A patch of leucine and methionine, bordered by arginines and polar backbone, asks a binder to cover greasy side chains while finding partners for the polar groups beside them. That was the problem posed by this site on a helix-turn-helix transcriptional regulator from Actinocrinis. All structures and binding effects here were computed, and none was measured.

The target sequence: MSSSADDSGSREGAAAHRLGAALRLRRLEMGLSQRQLARLIGLSAHSNLGDYERGQRIPPGDIVVACEQLLSVEPDYLQALRREALSERARRLCSIYDTAARPAIRRSPD

The starting binder, a nanobody numbered sequentially along its chain: QVQLVESGGGLVQAGGSLRLSCAASGSLFSNYTMGWYRQAPGKQRELVAAIFNGRYLVYADSVKGRFTLSRDNAKNTVYLQMNSLKPEDTAVYYCNVNQYGSYWGQGTQVTVSS

Co-folded model of the target and the binder:
């Protein structure tokens, strides 16, 4: 059993999944296993890259920059997707606050 | 906008050697990745050897110690020296450049007879 109910109930939205899918697609195009890519970008060889690719977590900015450089993608392409995912998270949090009668909107500092 | 010309494939006996060549031309960025993939009938295409981001040399485990990838930067050309060839190395070998997506060569057949 590789996933739990918590993992199947992603807390991130569609933009985080698009970033994860772009990472996975590009890694597979380059013929790299998750372990190989993790080693090349200095990440632990287990779980984190899988979570990023499934859109369960938004990767940190330095990880995305390393992937852009290693995978020879257009500059800023993956970082733009990350910014979109962070913006989406912030809007979802603001929507929760507005539903609870909280008018102030604050972006997540990430 | 990137064109790839492969050469050097053919038929060889097990234990023999071949040298593949691939020249890239067109609009190449400074951080492109270049190397070789292969696909045997009924199997998925797999990485053989590549230089990622112009710096990081990666080999498939199945070819380490037998294959050597080298690059002539002035000619945007990579060479794959394949020694101690085995029948399981039989495949179509594709040159690949990655920059904003993948560019693939036409493929060159390598056949290793027992």
């Amino acid at each position: 059993m590789s996933s739990s109910a918590d993992d199947s109930g992603s807390r991130e939205g569609a933009a985080a999944h698009r970033l994860g899918a772009a990472l996975r697609l590009r890694r597979l195009e380059m013929g790299l296993s998750q372990r190989q890519l993790a080693r090349l970008i200095g990440l632990s060889a287990h779980s984190n890259l899988g979570d990023y690719e499934r859109g369960q977590r938004i990767p940190p900015g330095d990880i995305v920059v390393a992937c852009e450089q290693l995978l020879s993608v257009e500059p800023d392409y993956l970082q733009a997707l990350r910014r979109e995912a962070l913006s989406e998270r912030a809007r979802r949090l603001c929507s929760i606050y507005d539903t609870a009668a909280r008018p102030a909107i604050r972006r997540s500092p990430d | 906008q990137v064109q790839l010309v492969e050469s050097g494939g053919g038929l060889v006996q097990a234990g023999g050697s071949l040298r593949l060549s691939c020249a890239a031309s067109g609009s190449l960025f400074s951080n492109y990745t270049m190397g070789w993939y292969r696909q045997a009938p009924g199997k998925q295409r797999e990485l053989v050897a590549a230089i990622f981001n112009g710096r990081y040399l990666v080999y498939a485990d199945s070819v380490k110690g037998r294959f050597t990838l080298s690059r002539d930067n002035a000619k945007n050309t990579v060479y794959l020296q394949m020694n101690s060839l085995k029948p399981e190395d039989t495949a179509v070998y594709y040159c690949n450049v990655n920059q904003y997506g993948s560019y693939w060569g036409q493929g060159t057949q390598v056949t290793v007879s027992s």

In the starting model, the binder's Phe52 lay against the target's Met30, Leu32 and Leu70, while its Tyr100 rested along the target's loop from Ser72 to Pro75. Each trial made substitutions in the best design so far, called the template.

## Trial 1: position 52

Isoleucine in place of Phe52, in CDR2, came with a predicted loss of affinity. The phenyl ring had covered the target's Met30, Leu32 and Leu70, and the variant had no reliable pose. Being hydrophobic was apparently not enough here.

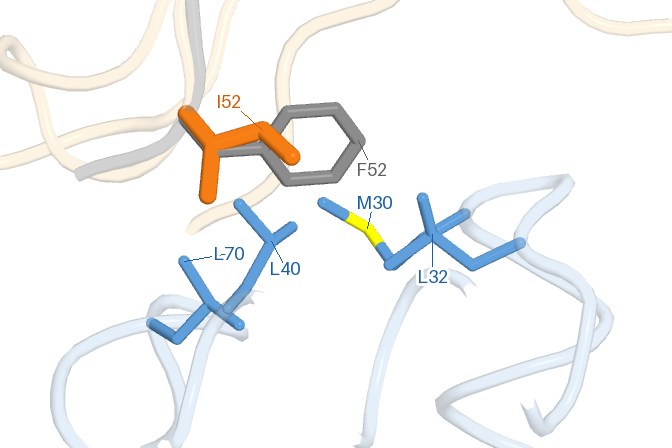
Isoleucine at 52, laid onto the earlier pose by Met30, Leu32, Leu40 and Leu70, with the old side chain gray, the new one orange and the target blue. Here and below, any dashes link polar atoms that lie close in one sampled model; the text follows the consensus of the predictions, so the two can differ.

## Trial 2: positions 54, 55 and 98

Asparagine in place of Gly54, glycine in place of Arg55 and histidine in place of Asn98 seemed to leave predicted affinity intact. Asn54 reached the target's Leu70, while position 55 stayed out of contact. His98, in CDR3, kept the packing on the target's Met30 and hydrogen-bonded to its Arg26. The added contacts brought no net benefit, and the template stayed.

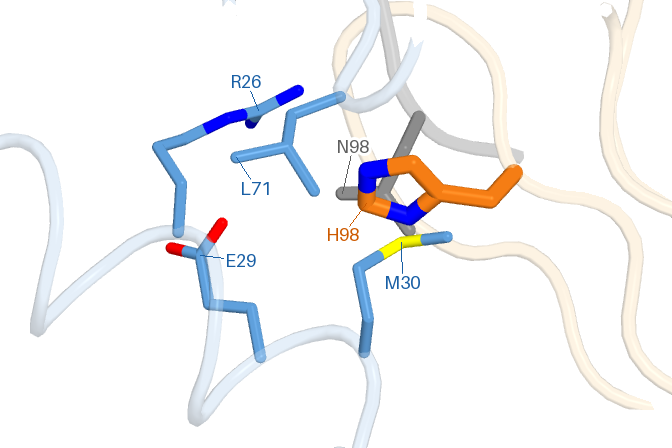
Histidine at 98 near the target's Arg26, Glu29, Met30 and Leu71.

## Trial 3: position 54

With asparagine in place of Gly54 alone, modeled engagement with the target remained steady. Neither residue made a lasting contact, and the substitution was not kept.

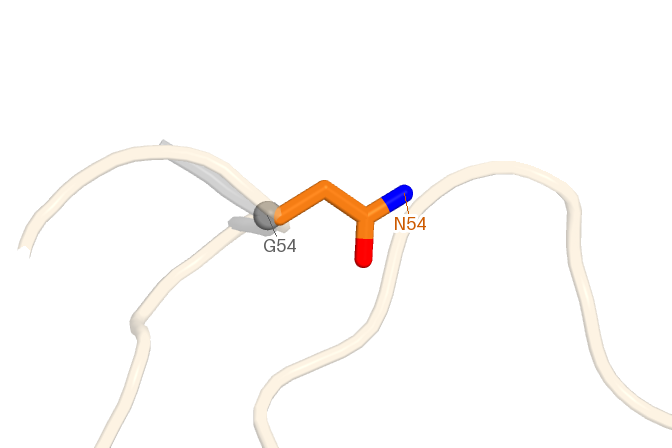
Asparagine at 54, with the old binder laid onto the new pose and no target residue close enough to draw.

## Trial 4: positions 55, 56 and 59

Glycine in place of Arg55, lysine in place of Tyr56 and threonine in place of Tyr59 gave a firmer predicted hold than the template's. Tyr56 had only grazed the target's Leu70, whereas Lys56 packed on its Leu40 and hydrogen-bonded to that residue's backbone. Position 55 still made no steady contact, and 59 still brushed the target's Gln36. No single substitution could be credited, and all three entered the template.

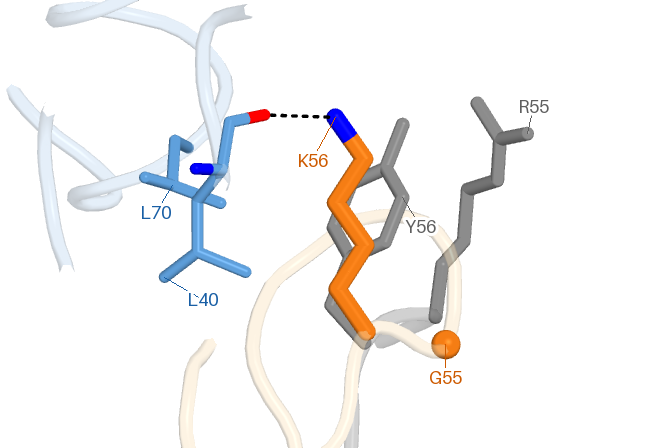
Lysine at 56 and glycine at 55, with the target's Leu40 and Leu70.

## Trial 5: positions 56, 98 and 100

Tyrosine in place of Lys56, valine in place of Asn98 and histidine in place of Tyr100 yielded a far looser predicted binder. No dependable pose emerged. In the template, Lys56 had bonded to the target's Leu40, Asn98 to its Arg26, and Tyr100 had lined its loop. With all three disturbed, the blame could not be divided.

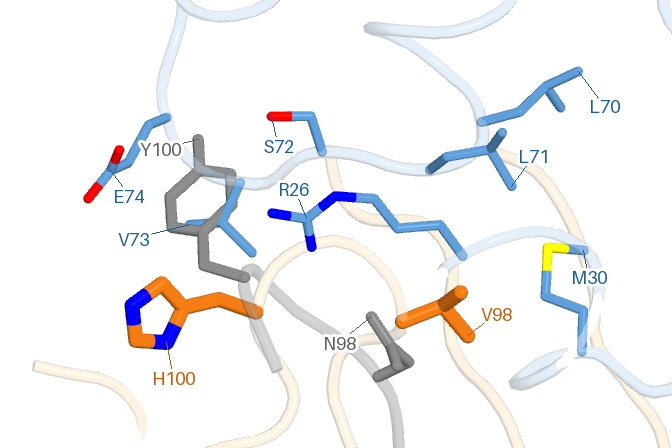
Histidine at 100 and valine at 98, with the target's Arg26, Met30 and Leu70 through Glu74.

## Trial 6: positions 32, 52 and 53

Tryptophan in place of Tyr32, tryptophan in place of Phe52 and serine in place of Asn53 registered as no change in predicted affinity. Trp52 gave up the target's Met30 and Leu71 but reached Leu40 and bonded to the Leu70 backbone. Trp32 and Ser53 made no steady contact, and the binder's Asn31 took over Asn53's bond to the target's Gln69 backbone. Gains and losses may have canceled, and the template stood.

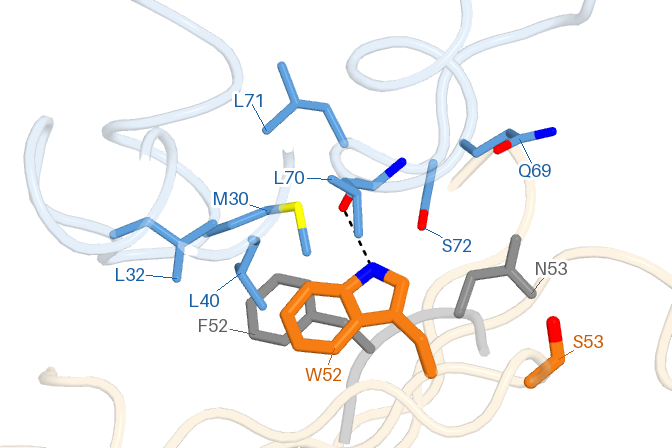
Tryptophan at 52 and serine at 53, with target residues including Met30, Leu40, Gln69 and Leu70.

## Trial 7: position 98

Histidine in place of Asn98, on its own, appeared to diminish modeled affinity. The ring stayed on the target's Met30 and bonded to the Leu71 backbone, but the hydrogen bond to Arg26 disappeared. The binder's Asn53 also let go of the target's Gln69 and Leu70. The new contacts evidently did not repay those losses.

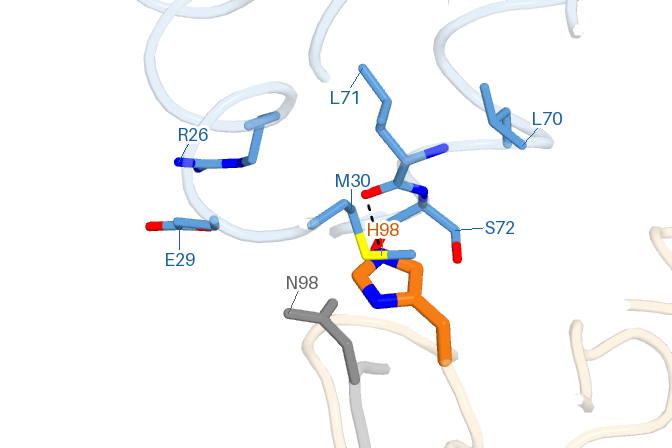
Histidine at 98 among target residues including Arg26, Met30, Leu71 and Ser72.

## Trial 8: position 54

With asparagine in place of Gly54, now on the template from trial 4, predicted engagement intensified. Where glycine had made no steady contact, Asn54 bonded to the target's Leu40 backbone and packed on Leu70. The binder's Phe52 also reached Leu40, although Tyr100 lost its backbone bond to the target's Ser72.

The same substitution had done nothing in trial 3, so its value seemed to depend on the surrounding CDR2 residues. It joined the template.

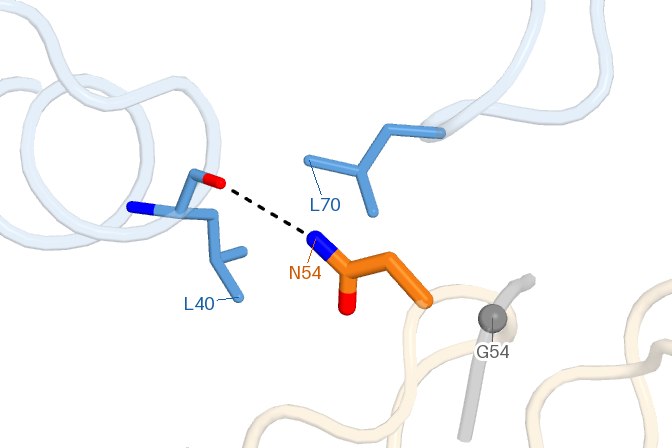
Asparagine at 54 beside the target's Leu40 and Leu70.

## Trial 9: positions 29, 31 and 98

Serine in place of Phe29, serine in place of Asn31 and histidine in place of Asn98 left the computed hold neither firmer nor looser. The two CDR1 positions had no steady contact before or after. His98 stayed on the target's Met30, trading bonds to Arg26 and Ser72 for one to the Leu71 backbone. The contacts did not explain why this was tolerated here but not in trial 7. Nothing was carried forward.

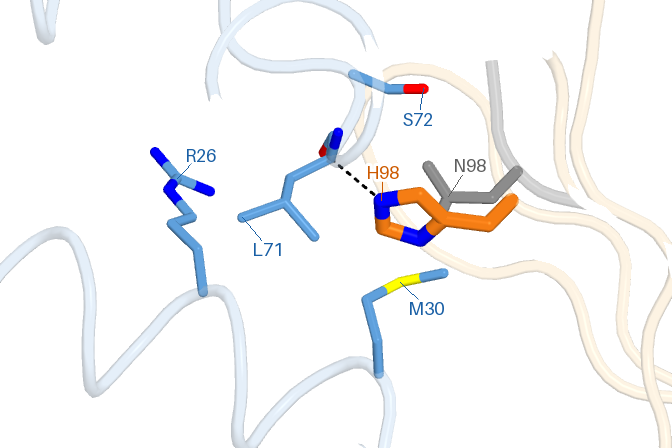
Histidine at 98 with the target's Arg26, Met30, Leu71 and Ser72.

## Trial 10: position 56

Glycine in place of Lys56 produced a tighter predicted binder and became part of the template. Lysine's packing and hydrogen bond at the target's Leu40 dwindled to a light touch. However, the binder's Asn53 gained packing and a backbone hydrogen bond at the target's Leu70, and Tyr100 gained its Glu74. Glycine allows backbone angles that other residues resist, which may have let CDR2 settle more closely.

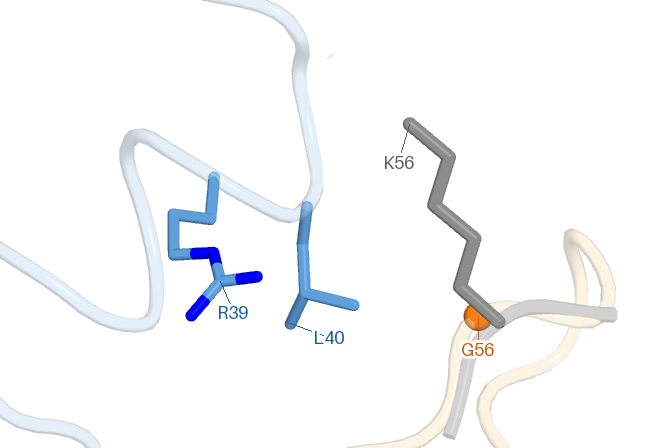
Glycine at 56 near the target's Arg39 and Leu40.

## Trial 11: position 56

Leucine in place of Gly56 brought a predicted drop in affinity. It packed on the target's Leu40, which glycine had only skimmed, so the contacts did not explain the result. A loop that benefits from glycine's freedom would fit both this trial and the previous one.

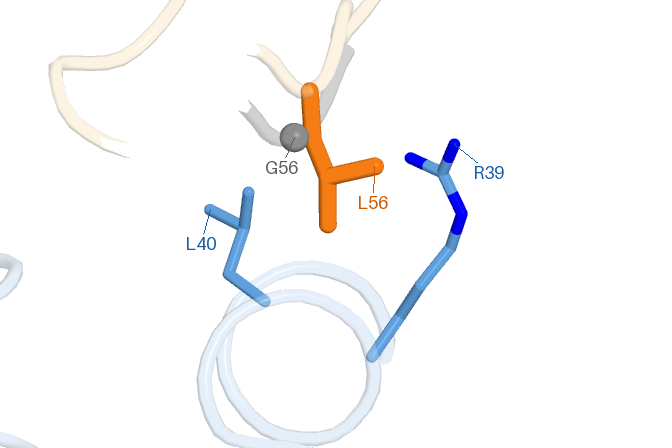
Leucine at 56 near the target's Arg39 and Leu40.

## Trial 12: positions 52, 53 and 54

Serine in place of Phe52, serine in place of Asn53 and isoleucine in place of Asn54 seemed to weaken modeled binding. The pose shifted. Of the ring's former partners on the target, Ser52 kept only Leu40, and it bonded to that backbone. Ser53 lost the hydrogen bonds around the target's Leu70, and Ile54 moved to its Ile41. The binder's Asn98 also parted from the target's Arg26.

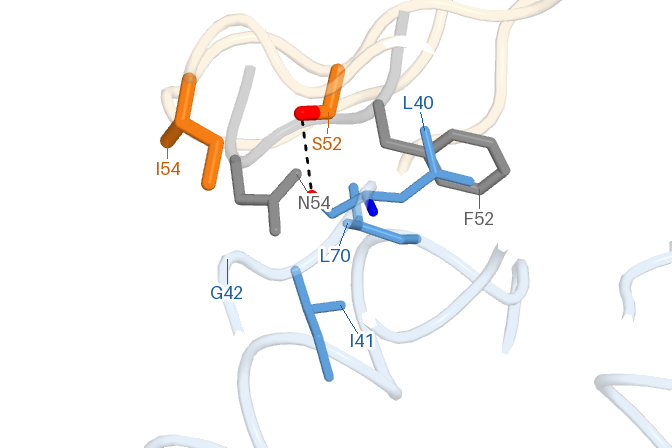
Serine at 52 and isoleucine at 54, with the old binder laid onto the new pose by Leu40, Ile41, Gly42 and Leu70.

## Trial 13: position 52

With glycine in place of Phe52, predicted engagement faded sharply. The ring had spanned the target's Met30, Leu32, Leu40 and Leu70, while glycine hardly reached Leu40. The binder shifted, and its Asn53 lost the backbone bonds to the target's Gln69 and Leu70. The ring probably both covered the patch and positioned its neighbors.

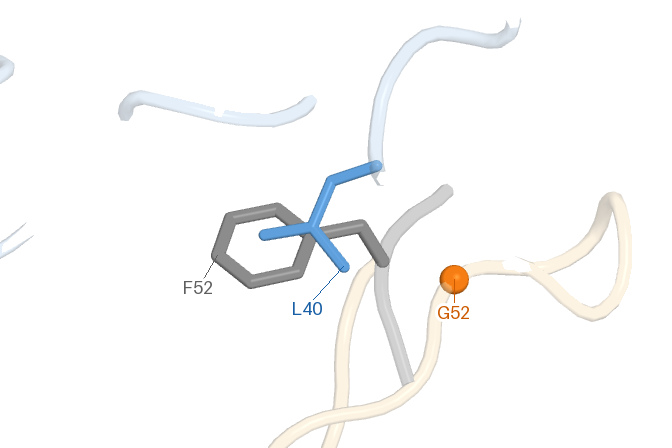
Glycine at 52 near the target's Leu40, with the old binder laid onto the new pose.

## Trial 14: positions 33, 98 and 100

Arginine in place of Thr33, leucine in place of Asn98 and tryptophan in place of Tyr100 gave a much looser computed hold than the template's. No convincing pose was found. Thr33 had lightly touched the target's Met30 and Leu70, an unwelcoming place for a long, charged side chain, but both CDR3 substitutions also altered established contacts.

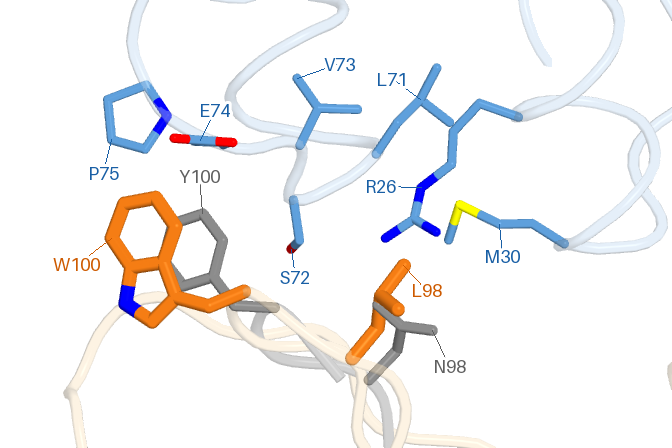
Tryptophan at 100 and leucine at 98, with the target's Arg26, Met30 and Leu71 through Pro75.

## Trial 15: position 98

Leucine in place of Asn98 alone made a far weaker predicted binder, again without a reliable pose. Asparagine had packed on the target's Met30 while bonding to Arg26, and leucine, though similar in size, has no polar side-chain group. This position seemed to need one, since histidine had retained a pose whereas the leucine and valine variants had not.

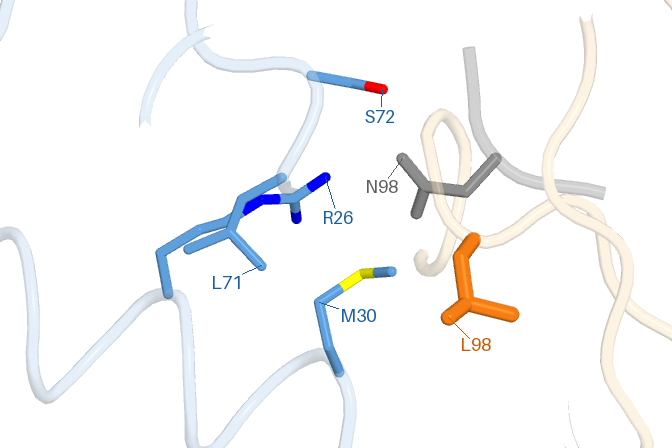
Leucine at 98, laid onto the earlier pose near the target's Arg26, Met30, Leu71 and Ser72.

## Trial 16: position 99

Tyrosine in place of Gln99 carried a large predicted loss of affinity. Glutamine had merely brushed the target's Ser72, and tyrosine made no steady contact. Yet the binder's Asn98 lost the target's Arg26, and Asn53 lost Leu70, suggesting an indirect effect on how the loops sat.

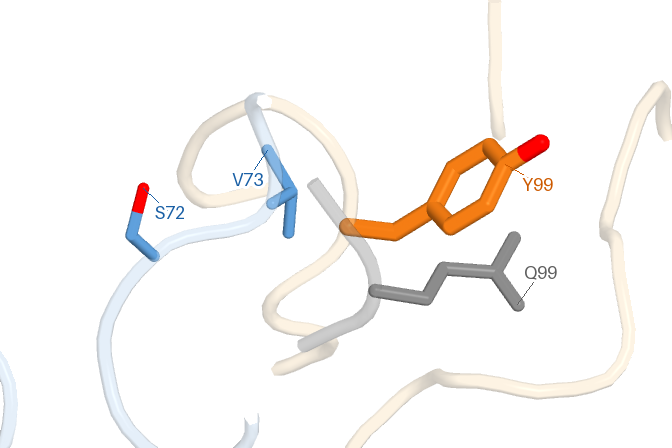
Tyrosine at 99 near the target's Ser72 and Val73.

## Trial 17: positions 52, 56 and 100

Arginine in place of Phe52, arginine in place of Gly56 and phenylalanine in place of Tyr100 appeared to cut modeled affinity severely. In a shifted pose, both arginines packed on the target's Leu40, but position 52 no longer covered Met30 or Leu32. Phe100 moved toward the target's Glu68 and Gln69, keeping only Pro75 from the original loop contact. The individual costs could not be separated.

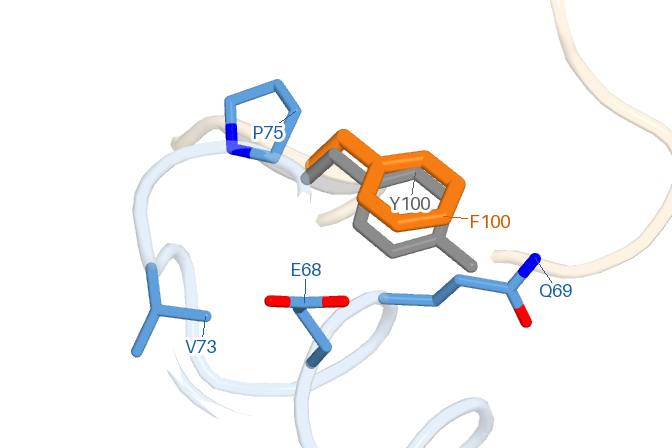
Phenylalanine at 100, with the old binder laid onto the new pose by Glu68, Gln69, Val73 and Pro75.

## Trial 18: position 52

With tryptophan in place of Phe52 alone, predicted engagement fell steeply. The indole kept all of phenylalanine's partners and bonded to the target's Leu70 backbone, but the binder's Asn53 lost its grip on the target's Gln69 and Leu70. The larger ring may have displaced this neighbor, a conflict that would have mattered less in trial 6, where position 53 was serine.

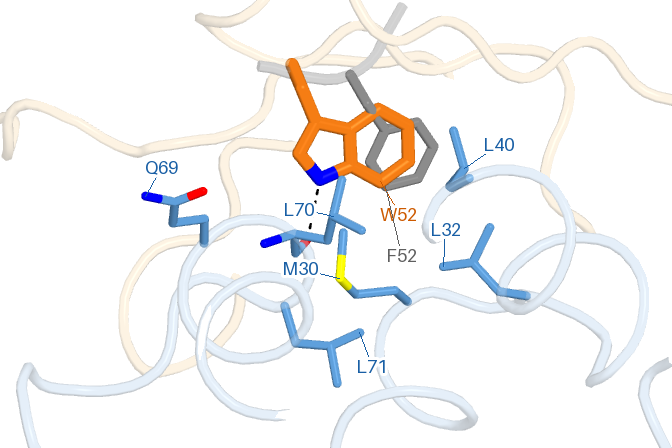
Tryptophan at 52 among target residues including Met30, Leu32, Leu40 and Leu70.

## Trial 19: position 54

Glycine in place of Asn54 left a far looser predicted hold than the template's. The bond to the target's Leu40 backbone and the packing on Leu70 vanished, and the binder's Asn53 lost Leu70 too. The two asparagines seemed to support each other in this version of the loop.

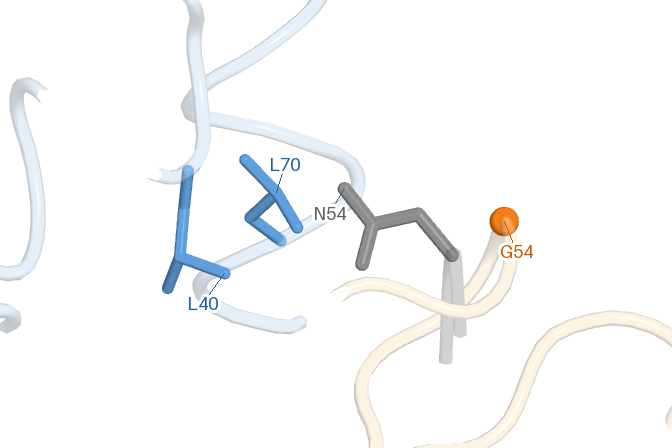
Glycine at 54 with the target's Leu40 and Leu70.

## What this target wants

The best design came from trial 10, with a confidently modeled interface and far stronger predicted binding than the start. It carried asparagine in place of Gly54, glycine in place of both Arg55 and Tyr56, and threonine in place of Tyr59.

Its sequence: QVQLVESGGGLVQAGGSLRLSCAASGSLFSNYTMGWYRQAPGKQRELVAAIFNNGGLVTADSVKGRFTLSRDNAKNTVYLQMNSLKPEDTAVYYCNVNQYGSYWGQGTQVTVSS

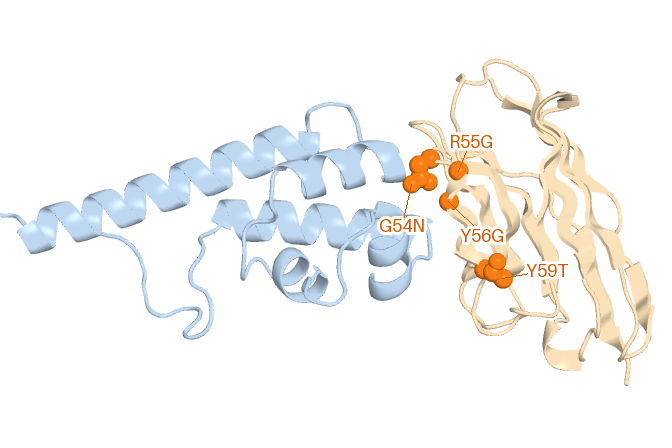
The final complex, with the target pale blue, the binder pale orange and the side chains that differ from the start as orange spheres.

The predictions favor phenylalanine at binder position 52, covering the target's Met30, Leu32, Leu40 and Leu70. Beside it, they favor small amides that meet the target's backbone: Asn53 at Gln69 and Leu70, and Asn54 at Leu40, with glycine at 56. In CDR3, they favor asparagine at 98, which touched the target's Met30 and bonded to its Arg26.

The binder's Tyr100 lined the target's Ser72 to Pro75 loop, though it was never varied alone. Its Tyr37, Leu47 and Val58 added contacts around the target's Met30, Gly31 and Leu32. Its Lys64 sat near the like-charged target Arg39, a possible liability that went untested.

The models argue against shrinking or enlarging the ring at 52, and against bulk at 56, a hydrophobic residue at 98 or tyrosine at 99. Above all, they discourage gaining a contact at the expense of the hydrogen bonds that the binder's asparagines make around the hydrophobic patch.